User: What are we starting from, and how does it sit on the target?
The target is a lysozyme from Xenorhabdus: MITEQQAEAFLHDDLEPIYITLETAVKVPLTQGQFDALCSFIFNCGAGNFVRSTLFKKLNAGDYKGAADEFPRWDKAAGKVMNGLTKRRASEQQMFLS
The binder is a nanobody: QVQLQESGGGLVQPGGSLRLSCAASGRILSDALVSWFRQAPGKEREFVAVALWNDGITFYADSVQGRFTVSRDDAKNTVYLQMNSLKPEDTAVYYCAIIQFFPGGPGYVYWGQGTQVTVSA

This is the structural model for those sequences.
């Protein structure tokens, strides 16, 4: 279940799929920082990749720290590590832990 | 473009069963979520169930866990919600939604128009 502030993030039509993905798939409470980090991750990596990820599995098991540790693993495009993705994942991880 | 049509709703007594269908007209890409929601009069929409289109992974709201089951028929492009042991509290308009995932983006949500389920003596 998401908070009122998290619901307000869906003022833009292109965010509705992220909102519905989080509402339907995530079974544990999220802080604002965790919600924002997951929205950024899903927007960049795709909801399909998110729901199949070890990050998602750990999150739904209540292992927030373990989920946070998974962000750095998602730093590749076309099989190559991309510095921009590495930096984005680190920012998302920091936000998730804040 | 995908259009969704729910069916299978109706009036049923407590303890009874119904199977809702969500038929898609159009192509569902293999990487999608299929969700069921419901909304009772005067209440906010609530999550009921979700399934990954290709993987069979499912999640249910606590209020329906063990009583409701999601399944699909790829040949008919249709998702089902089997509702058993129905209670008056399950009375609502039921909606299906399909979330299509696209690389590099959040995807797109397609909504059905809803089907009424009423559980009363």
């Amino acid at each position: 279940m998401i908070t009122e502030q998290q619901a307000e993030a869906f003022l833009h039509d292109d965010l509705e799929p992220i909102y519905i993905t989080l509402e339907t798939a995530v079974k544990v409470p999220l802080t604002q920082g965790q919600f924002d980090a997951l929205c950024s991750f899903i927007f960049n990596c795709g909801a399909g990749n998110f729901v199949r990820s070890t990050l998602f599995k750990k999150l739904n098991a209540g292992d927030y720290k373990g989920a946070a540790d998974e962000f750095p693993r998602w730093d590749k495009a076309a099989g190559k590590v991309m510095n921009g993705l590495t930096k984005r994942r680190a920012s998302e991880q920091q936000m998730f832990l804040s | 473009q995908v259009q969704l049509q729910e069916s299978g709703g109706g009036l049923v007594q407590p303890g009874g069963s119904l199977r809702l269908s969500c038929a898609a007209s159009g192509r569902i890409l293999s990487d999608a979520l299929v969700s069921w929601f419901r909304q009772a009069p005067g209440k906010e929409r609530e999550f009921v169930a979700v399934a990954l289109w290709n993987d069979g992974i499912t999640f249910y709201a606590d209020s329906v866990q063990g009583r409701f089951t999601v399944s699909r028929d790829d040949a008919k492009n249709t998702v089902y919600l089997q509702m058993n042991s129905l209670k008056p509290e399950d009375t609502a308009v039921y909606y299906c939604a399909i979330i299509q995932f696209f690389p590099g983006g959040p995807g797109y949500v397609y909504w059905g128009q809803g089907t009424q389920v009423t559980v009363s003596a």

Advisor: All structures and outcomes here are computed, and none has been tested experimentally. Numbering is sequential along each chain, without an antibody scheme.

The nanobody covers a mostly helical surface. Its framework residues Phe37 and Phe47 rest against target Thr24, while its Arg45 forms a salt bridge with Glu23. CDR2 reaches target Val51, Arg52 and Phe56, and CDR3 spans the patches around Pro17 and Ala47.

User: Is predicted binding lower or higher after p.Phe101Leu with p.Val109Leu?

Advisor: Lower. In the binder's CDR3, Phe101 lies against target Ala47 and Gly48, and Val109 against Glu16, Pro17 and Ile20. The mutant has no reliable pose, and neither edit can be singled out. The starting design remains the current lead.

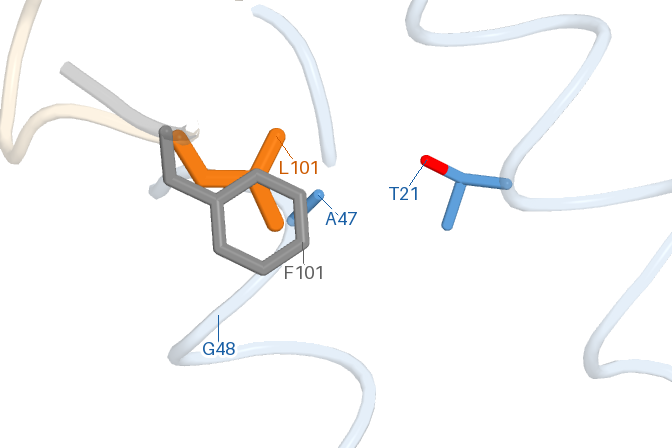
Binder p.Phe101Leu overlaid on the earlier pose near target Thr21, Ala47 and Gly48, with the old side chain gray, the new orange and target residues blue. Each close-up shows one of several predicted models, with close polar atoms joined by dashes; some don't hold up in repeat predictions, and the text doesn't count them.

User: How would you categorise p.Gly107Pro?

Advisor: As affinity-reducing, by prediction. Gly107 in CDR3 only grazes target Pro17, and with proline no convincing pose emerges. The loop may need a backbone shape that glycine allows and proline forbids.

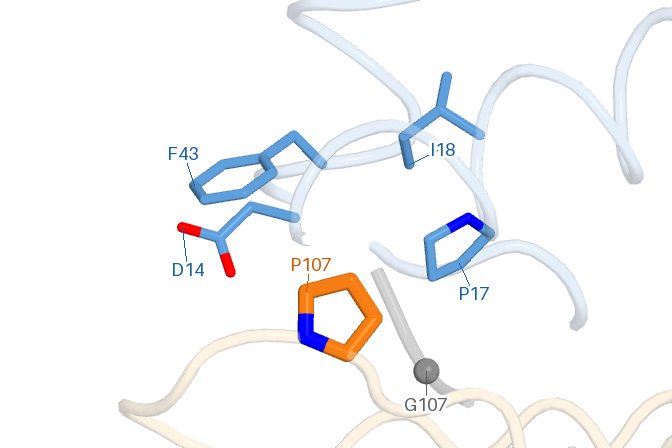
Binder p.Gly107Pro near target Asp14, Pro17, Ile18 and Phe43.

User: Does the mutant with p.Gly105Ser and p.Val109Leu show enhanced predicted affinity?

Advisor: Yes, greatly enhanced. Gly105 in CDR3 only brushes target Ile42, Phe43 and Gly46, whereas Ser105 makes a backbone-to-backbone hydrogen bond with Ala47. Leu109 keeps valine's contacts with Glu16, Pro17 and Ile20, though binder Trp111 loses its hydrogen bond to Glu16. Serine may settle the loop and leucine may fill more space, but their contributions can't be separated. This becomes the current lead.

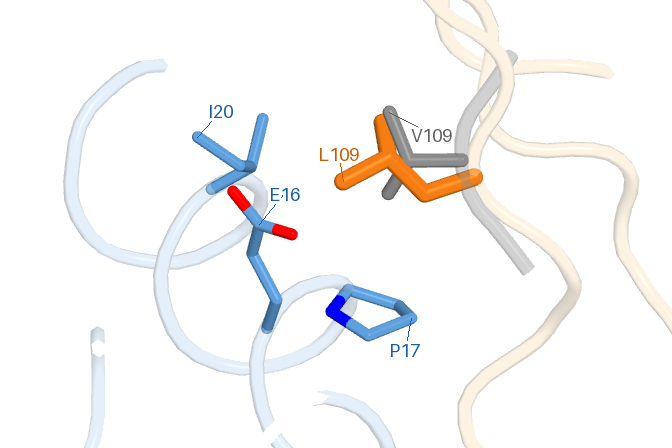
Binder p.Val109Leu beside target Glu16, Pro17 and Ile20.

User: With p.Ile99Val and p.Gly107Ser, would predicted binding remain the same?

Advisor: No, it would fall sharply. Val99 in CDR3 keeps isoleucine's contacts with target Pro17 and Ile20, and Ser107 just skims Pro17 and Ala47. However, binder Ser105 loses its bond to Ala47, and Pro106 leaves target Ile18 and Phe43, suggesting a disturbed loop. Neither edit is kept.

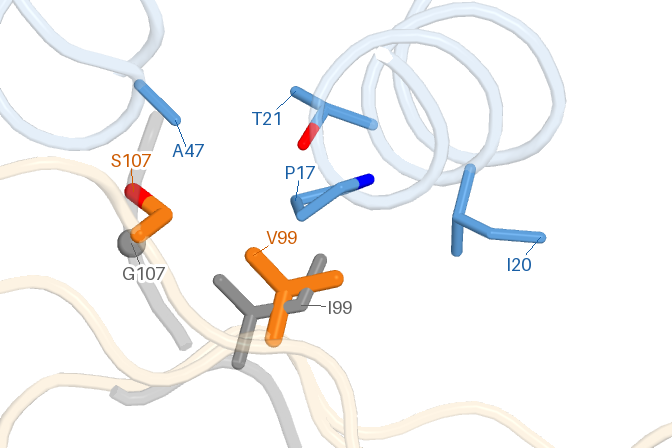
Binder p.Ile99Val and p.Gly107Ser near target Pro17, Ile20 and Ala47.

User: If we introduce p.Asn54Asp, should we expect an improvement?

Advisor: No, expect a steep decline. Asn54 in CDR2 has no consistent target contact, and aspartate only grazes Arg52 despite their opposite charges. The pose shifts: binder Leu52, Phe59 and Pro106 gain contacts, but Phe59 leaves target Ala25, and Phe101 leaves Gly48 and Val51.

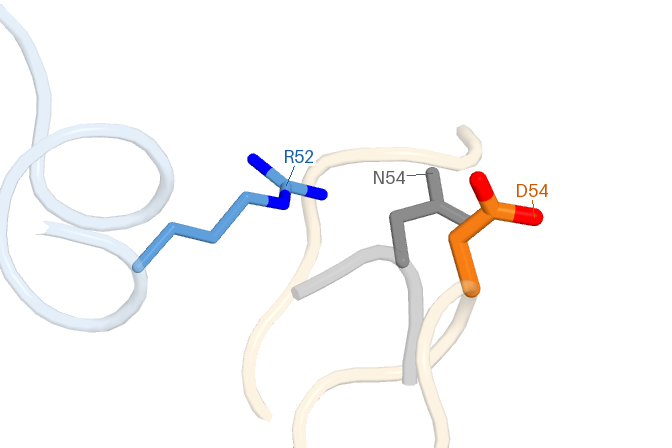
Binder p.Asn54Asp near target Arg52, with the old binder overlaid on the new pose.

User: So if I introduce p.Ile99Val alone, does predicted binding go down?

Advisor: No, it goes up. Valine meets target Pro17 and Ile20 just as isoleucine does, so the contacts don't explain the gain; the smaller branched side chain may simply fit more comfortably. This points to p.Gly107Ser as the problem in the earlier pair. Val99 joins Ser105 and Leu109 in the current lead.

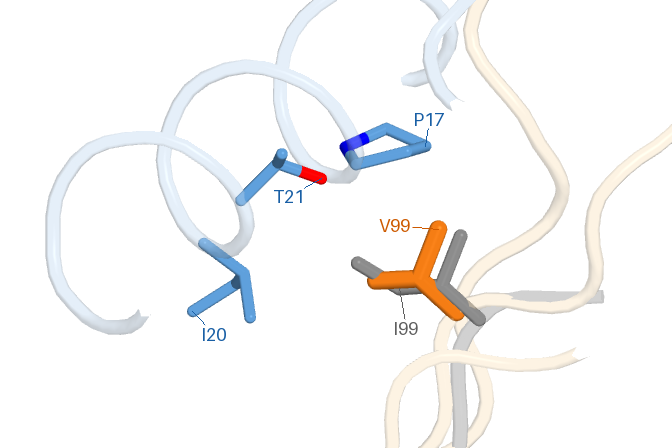
Binder p.Ile99Val beside target Pro17, Ile20 and Thr21.

User: Is modelled binding lower or higher after p.Asp31Leu with p.Val99Pro?

Advisor: Much lower, with no dependable pose. Leucine cannot make the salt bridge that Asp31 in CDR1 forms with target Arg52, and proline could distort CDR3 where Val99 meets Pro17 and Ile20. Either might be responsible.

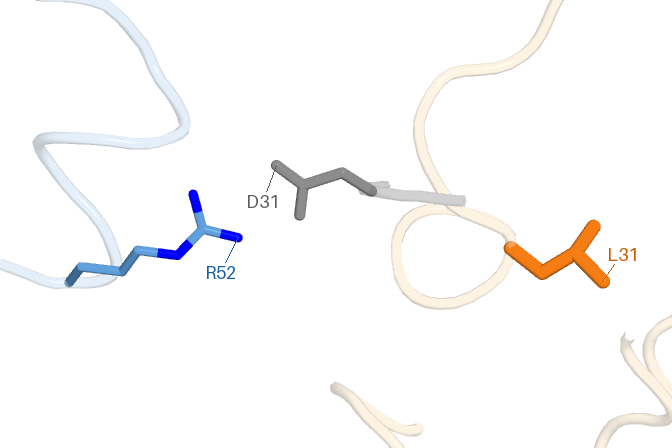
Binder p.Asp31Leu overlaid on the earlier pose near target Arg52.

User: What category do p.Ala32Ser and p.Asn54Asp fall into together?

Advisor: Affinity-reducing, as modelled. Position 32 in CDR1 makes no lasting target contact either way. Asn54 brushes target Arg52 in the current lead, but Asp54 does not. Binder Leu52 gains target Phe56 and Trp53 gains Arg52, yet Asp55 loses its salt bridge to Arg52. Adjacent negative charges may unsettle CDR2.

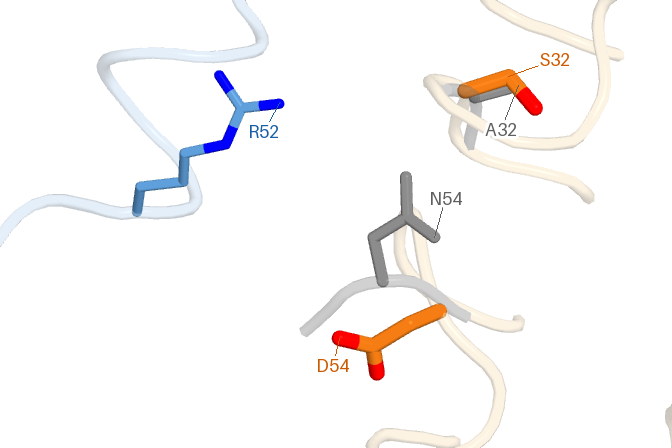
Binder p.Asn54Asp and p.Ala32Ser, with target Arg52.

User: Do p.Asn54Asp and p.Tyr108Ile enhance predicted affinity over the current lead?

Advisor: No, it is diminished. Position 108 in CDR3 skims target Pro17 with either side chain, and Asp54 again sits clear of the target. The same CDR2 contacts are traded, costing the Asp55 salt bridge, and binder Ser105 also loses its bond to Ala47.

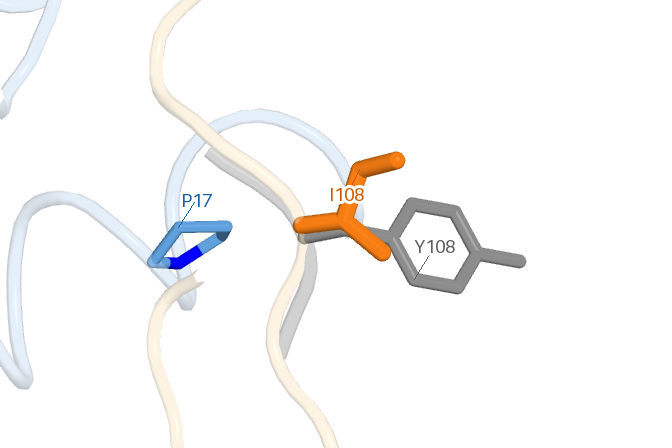
Binder p.Tyr108Ile near target Pro17.

User: If p.Asn54Asp were the only difference from the current lead, would computed binding stay the same?

Advisor: No, it would decrease greatly. The faint contact with target Arg52 goes, as does binder Ser105's bond to Ala47, while Phe59 gains target Phe56. The Asp55 salt bridge survives here, so its loss cannot be the general explanation. Asn54 may instead help maintain the loop's shape.

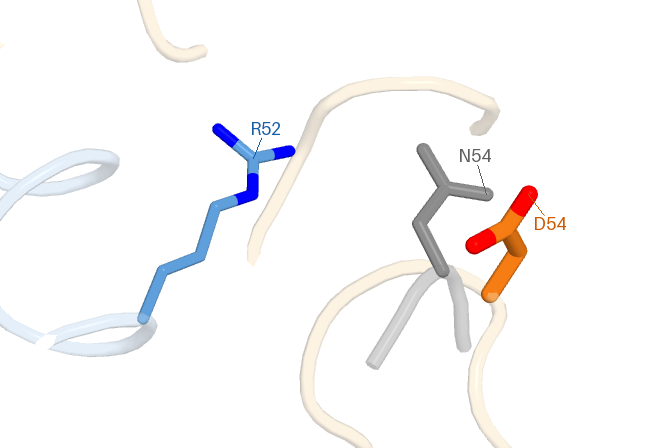
Binder p.Asn54Asp near target Arg52.

User: Should we expect p.Phe101Leu alone to improve the binder?

Advisor: No, expect a large decline. In the current lead, Phe101 covers target Ala47, Gly48 and Val51. Leucine makes only glancing contacts with Ile18, Thr21, Ile42, Gly46 and Ala47. The pose shifts, Ser105's bond disappears, and binder Asp55 and Phe59 lose packing against Arg52 and Lys27 respectively. A flat ring probably suits the exposed surface at alanine and glycine better than a branched chain.

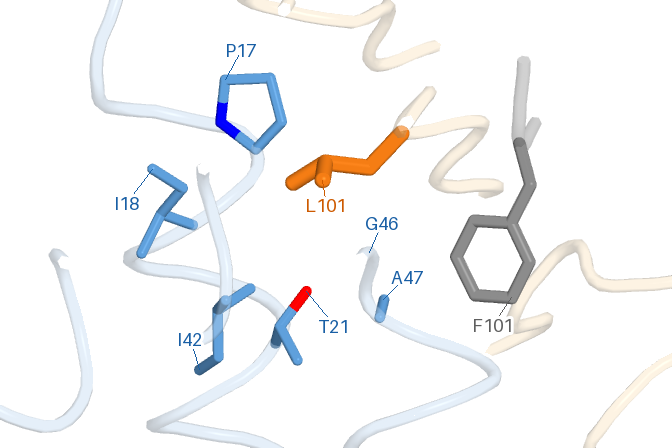
Binder p.Phe101Leu near target Ile18, Thr21, Ile42 and Ala47, with the old binder overlaid on the new pose.

User: If I combine p.Ile57Thr with p.Phe101Leu, does predicted binding go down?

Advisor: Yes, it drops steeply, and no trustworthy pose remains. Ile57 in CDR2 rests against target Phe56, where threonine would offer less nonpolar surface. But leucine at 101 is already unfavorable alone, so threonine's effect is unclear.

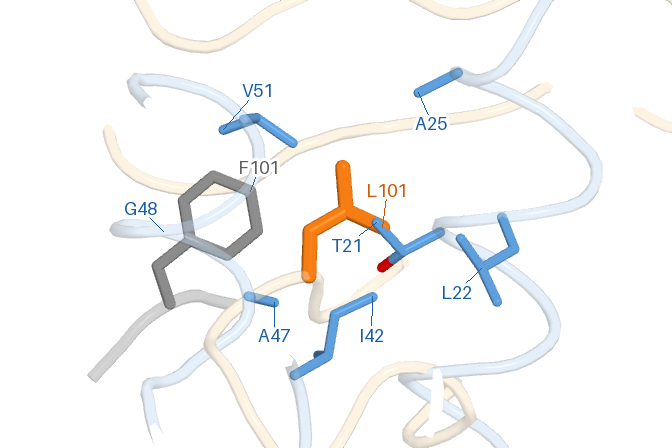
Binder p.Phe101Leu overlaid on the earlier pose near target Ala47, Gly48 and Val51.

User: Is computed binding lower or higher after p.Asp55Thr with p.Phe101Trp?

Advisor: Far lower, without a credible pose. Threonine removes the charge that pairs Asp55 with target Arg52. Tryptophan stays aromatic but may be too bulky beside Ala47 and Gly48. Neither explanation is isolated.

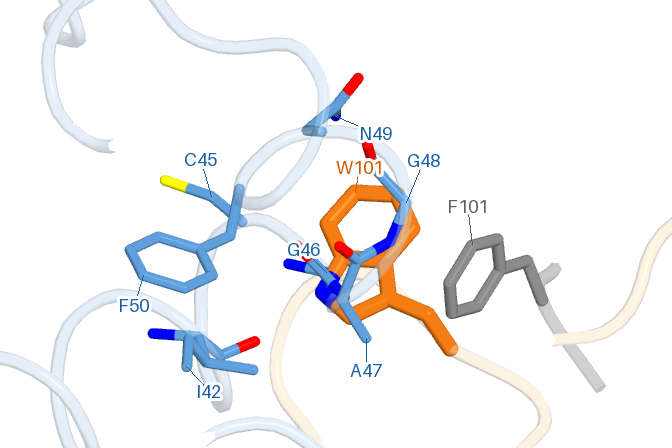
Binder p.Phe101Trp overlaid on the earlier pose near target Gly46, Ala47 and Gly48.

User: How would you classify p.Phe101Pro?

Advisor: As strongly affinity-reducing in the prediction. Proline contacts target Gly46 and Ala47 but gives up Gly48 and Val51. CDR3 appears to rearrange: binder Pro103 meets Cys45, and Gly104 forms a backbone hydrogen bond with Phe43. These gains evidently don't offset losing the aromatic ring, Ser105's bond and the Asp31 salt bridge.

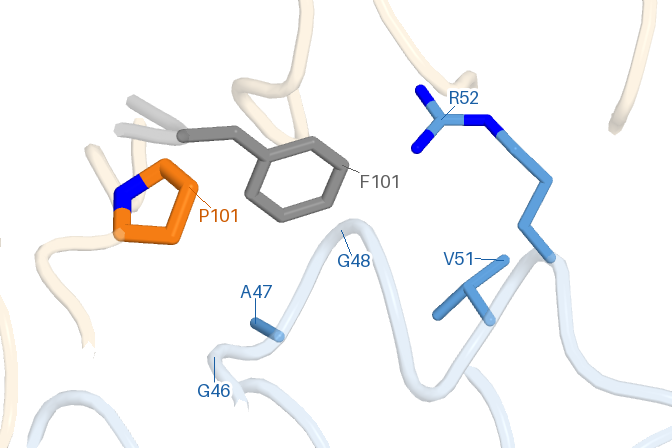
Binder p.Phe101Pro near target Gly46, Ala47, Gly48 and Val51.

User: Does the mutant with p.Asp31Asn and p.Phe101Leu show enhanced modelled affinity?

Advisor: No, diminished. Asn31 trades the salt bridge with target Arg52 for a hydrogen bond, and Leu101 keeps Ala47 and Gly48 but misses Val51. Both contacts look like reduced versions of the originals, though that doesn't explain why the decline is milder than with leucine alone.

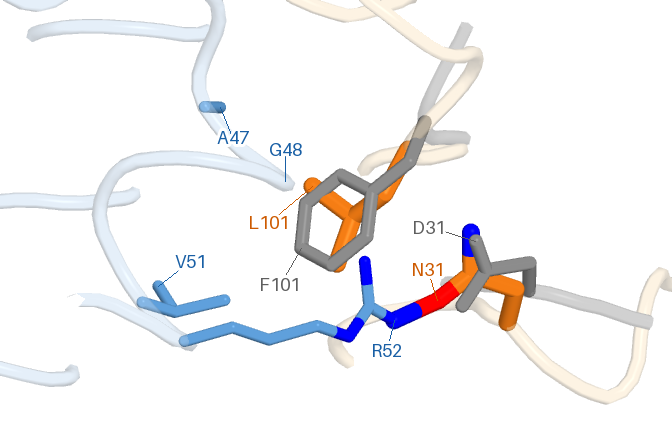
Binder p.Phe101Leu and p.Asp31Asn near target Ala47, Gly48, Val51 and Arg52.

User: With only p.Tyr108Ile, would predicted binding remain the same?

Advisor: No, it would decrease substantially. Tyr108 merely grazes target Pro17, and isoleucine has no persistent target contact. That small change hardly explains the result, so tyrosine may be supporting CDR3 itself.

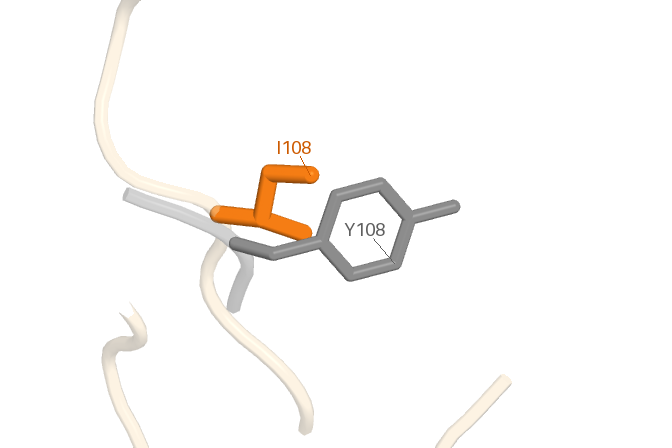
Binder p.Tyr108Ile, with the old binder overlaid on the new pose and no target residue close enough to draw.

User: If we introduce p.Trp53Pro, is an improvement expected?

Advisor: No, expect a decline. Neither residue at this CDR2 position holds a target contact. However, binder Asp55 loses its packing and salt bridge with target Arg52, while Leu52 gains Phe56. Proline probably reshapes the loop that presents the charge.

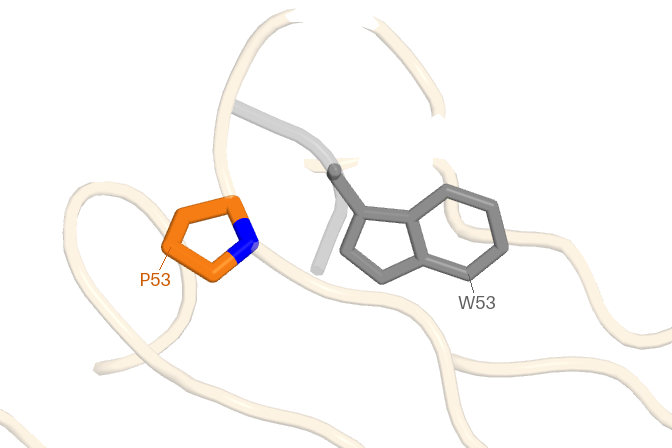
Binder p.Trp53Pro, with no target residue close enough to draw.

User: So if I introduce p.Tyr108Trp, does modelled binding go down?

Advisor: Yes, it drops sharply. Tryptophan skims target Pro17 much as tyrosine does, so the contacts offer no explanation. With both isoleucine and tryptophan faring poorly, tyrosine's particular shape or hydroxyl may matter.

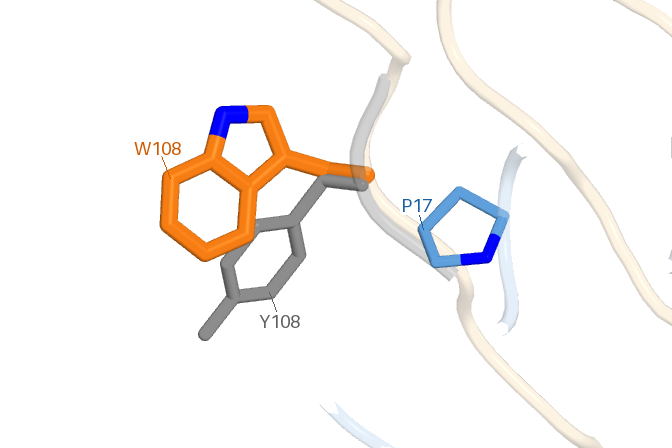
Binder p.Tyr108Trp near target Pro17.

User: Is predicted binding lower or higher after p.Asp31Gln with p.Phe101Gln?

Advisor: Much lower. Gln31 gives up the salt bridge with target Arg52 and only brushes Gly48. Gln101 contacts Ile18 and Ile42 and hydrogen-bonds to the backbone of Ile42 and Ala47, leaving Gly48 and Val51. The pose shifts, Ser105's bond goes, and binder Asp55 and Pro106 lose packing against Arg52 and Ile18 respectively. The new polar contacts apparently cannot cover these combined losses.

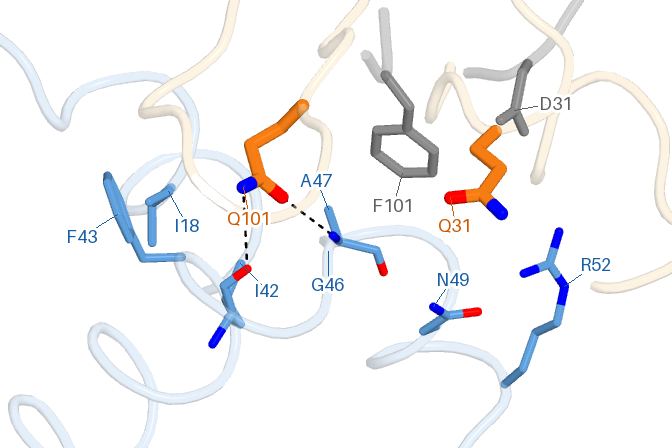
Binder p.Phe101Gln and p.Asp31Gln near target Ile18, Ile42, Ala47 and Arg52, with the old binder overlaid on the new pose.

User: Which design comes out best overall?

Advisor: The one carrying p.Ile99Val, p.Gly105Ser and p.Val109Leu. It is predicted to bind far better than the start, with a confidently modelled interface.
Its sequence is: QVQLQESGGGLVQPGGSLRLSCAASGRILSDALVSWFRQAPGKEREFVAVALWNDGITFYADSVQGRFTVSRDDAKNTVYLQMNSLKPEDTAVYYCAIVQFFPGSPGYLYWGQGTQVTVSA

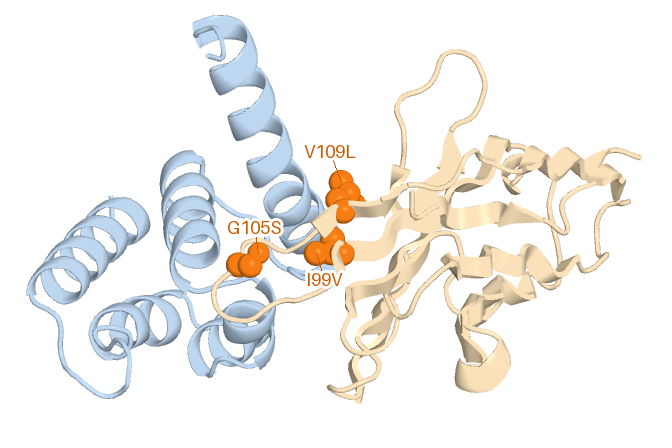
The whole final complex, with the target pale blue, the binder pale orange and side chains that differ from the start as orange spheres.

User: What does this target want from a binder?

Advisor: The predictions favor nonpolar cover with charged partners nearby. Target Pro17 and Ile20 suit aliphatic side chains: valine at binder position 99, alongside leucine at 109. Target Ala47, Gly48 and Val51 suit Phe101, while Ala47's backbone pairs with Ser105, and Ile18 and Phe43 meet Pro106. Target Arg52 is matched by the acidic Asp31 and Asp55, although neither is edited alone.

The binder's Phe37, Phe47 and Val50 around target Thr24, and its Arg45 opposite Glu23, also carry the interface, but their alternatives are unexplored.

The predictions argue against aspartate at 54, proline at 53 and the replacements tried for Phe101. They also favor keeping Gly107 and Tyr108, which have little target contact but probably help hold CDR3 in shape.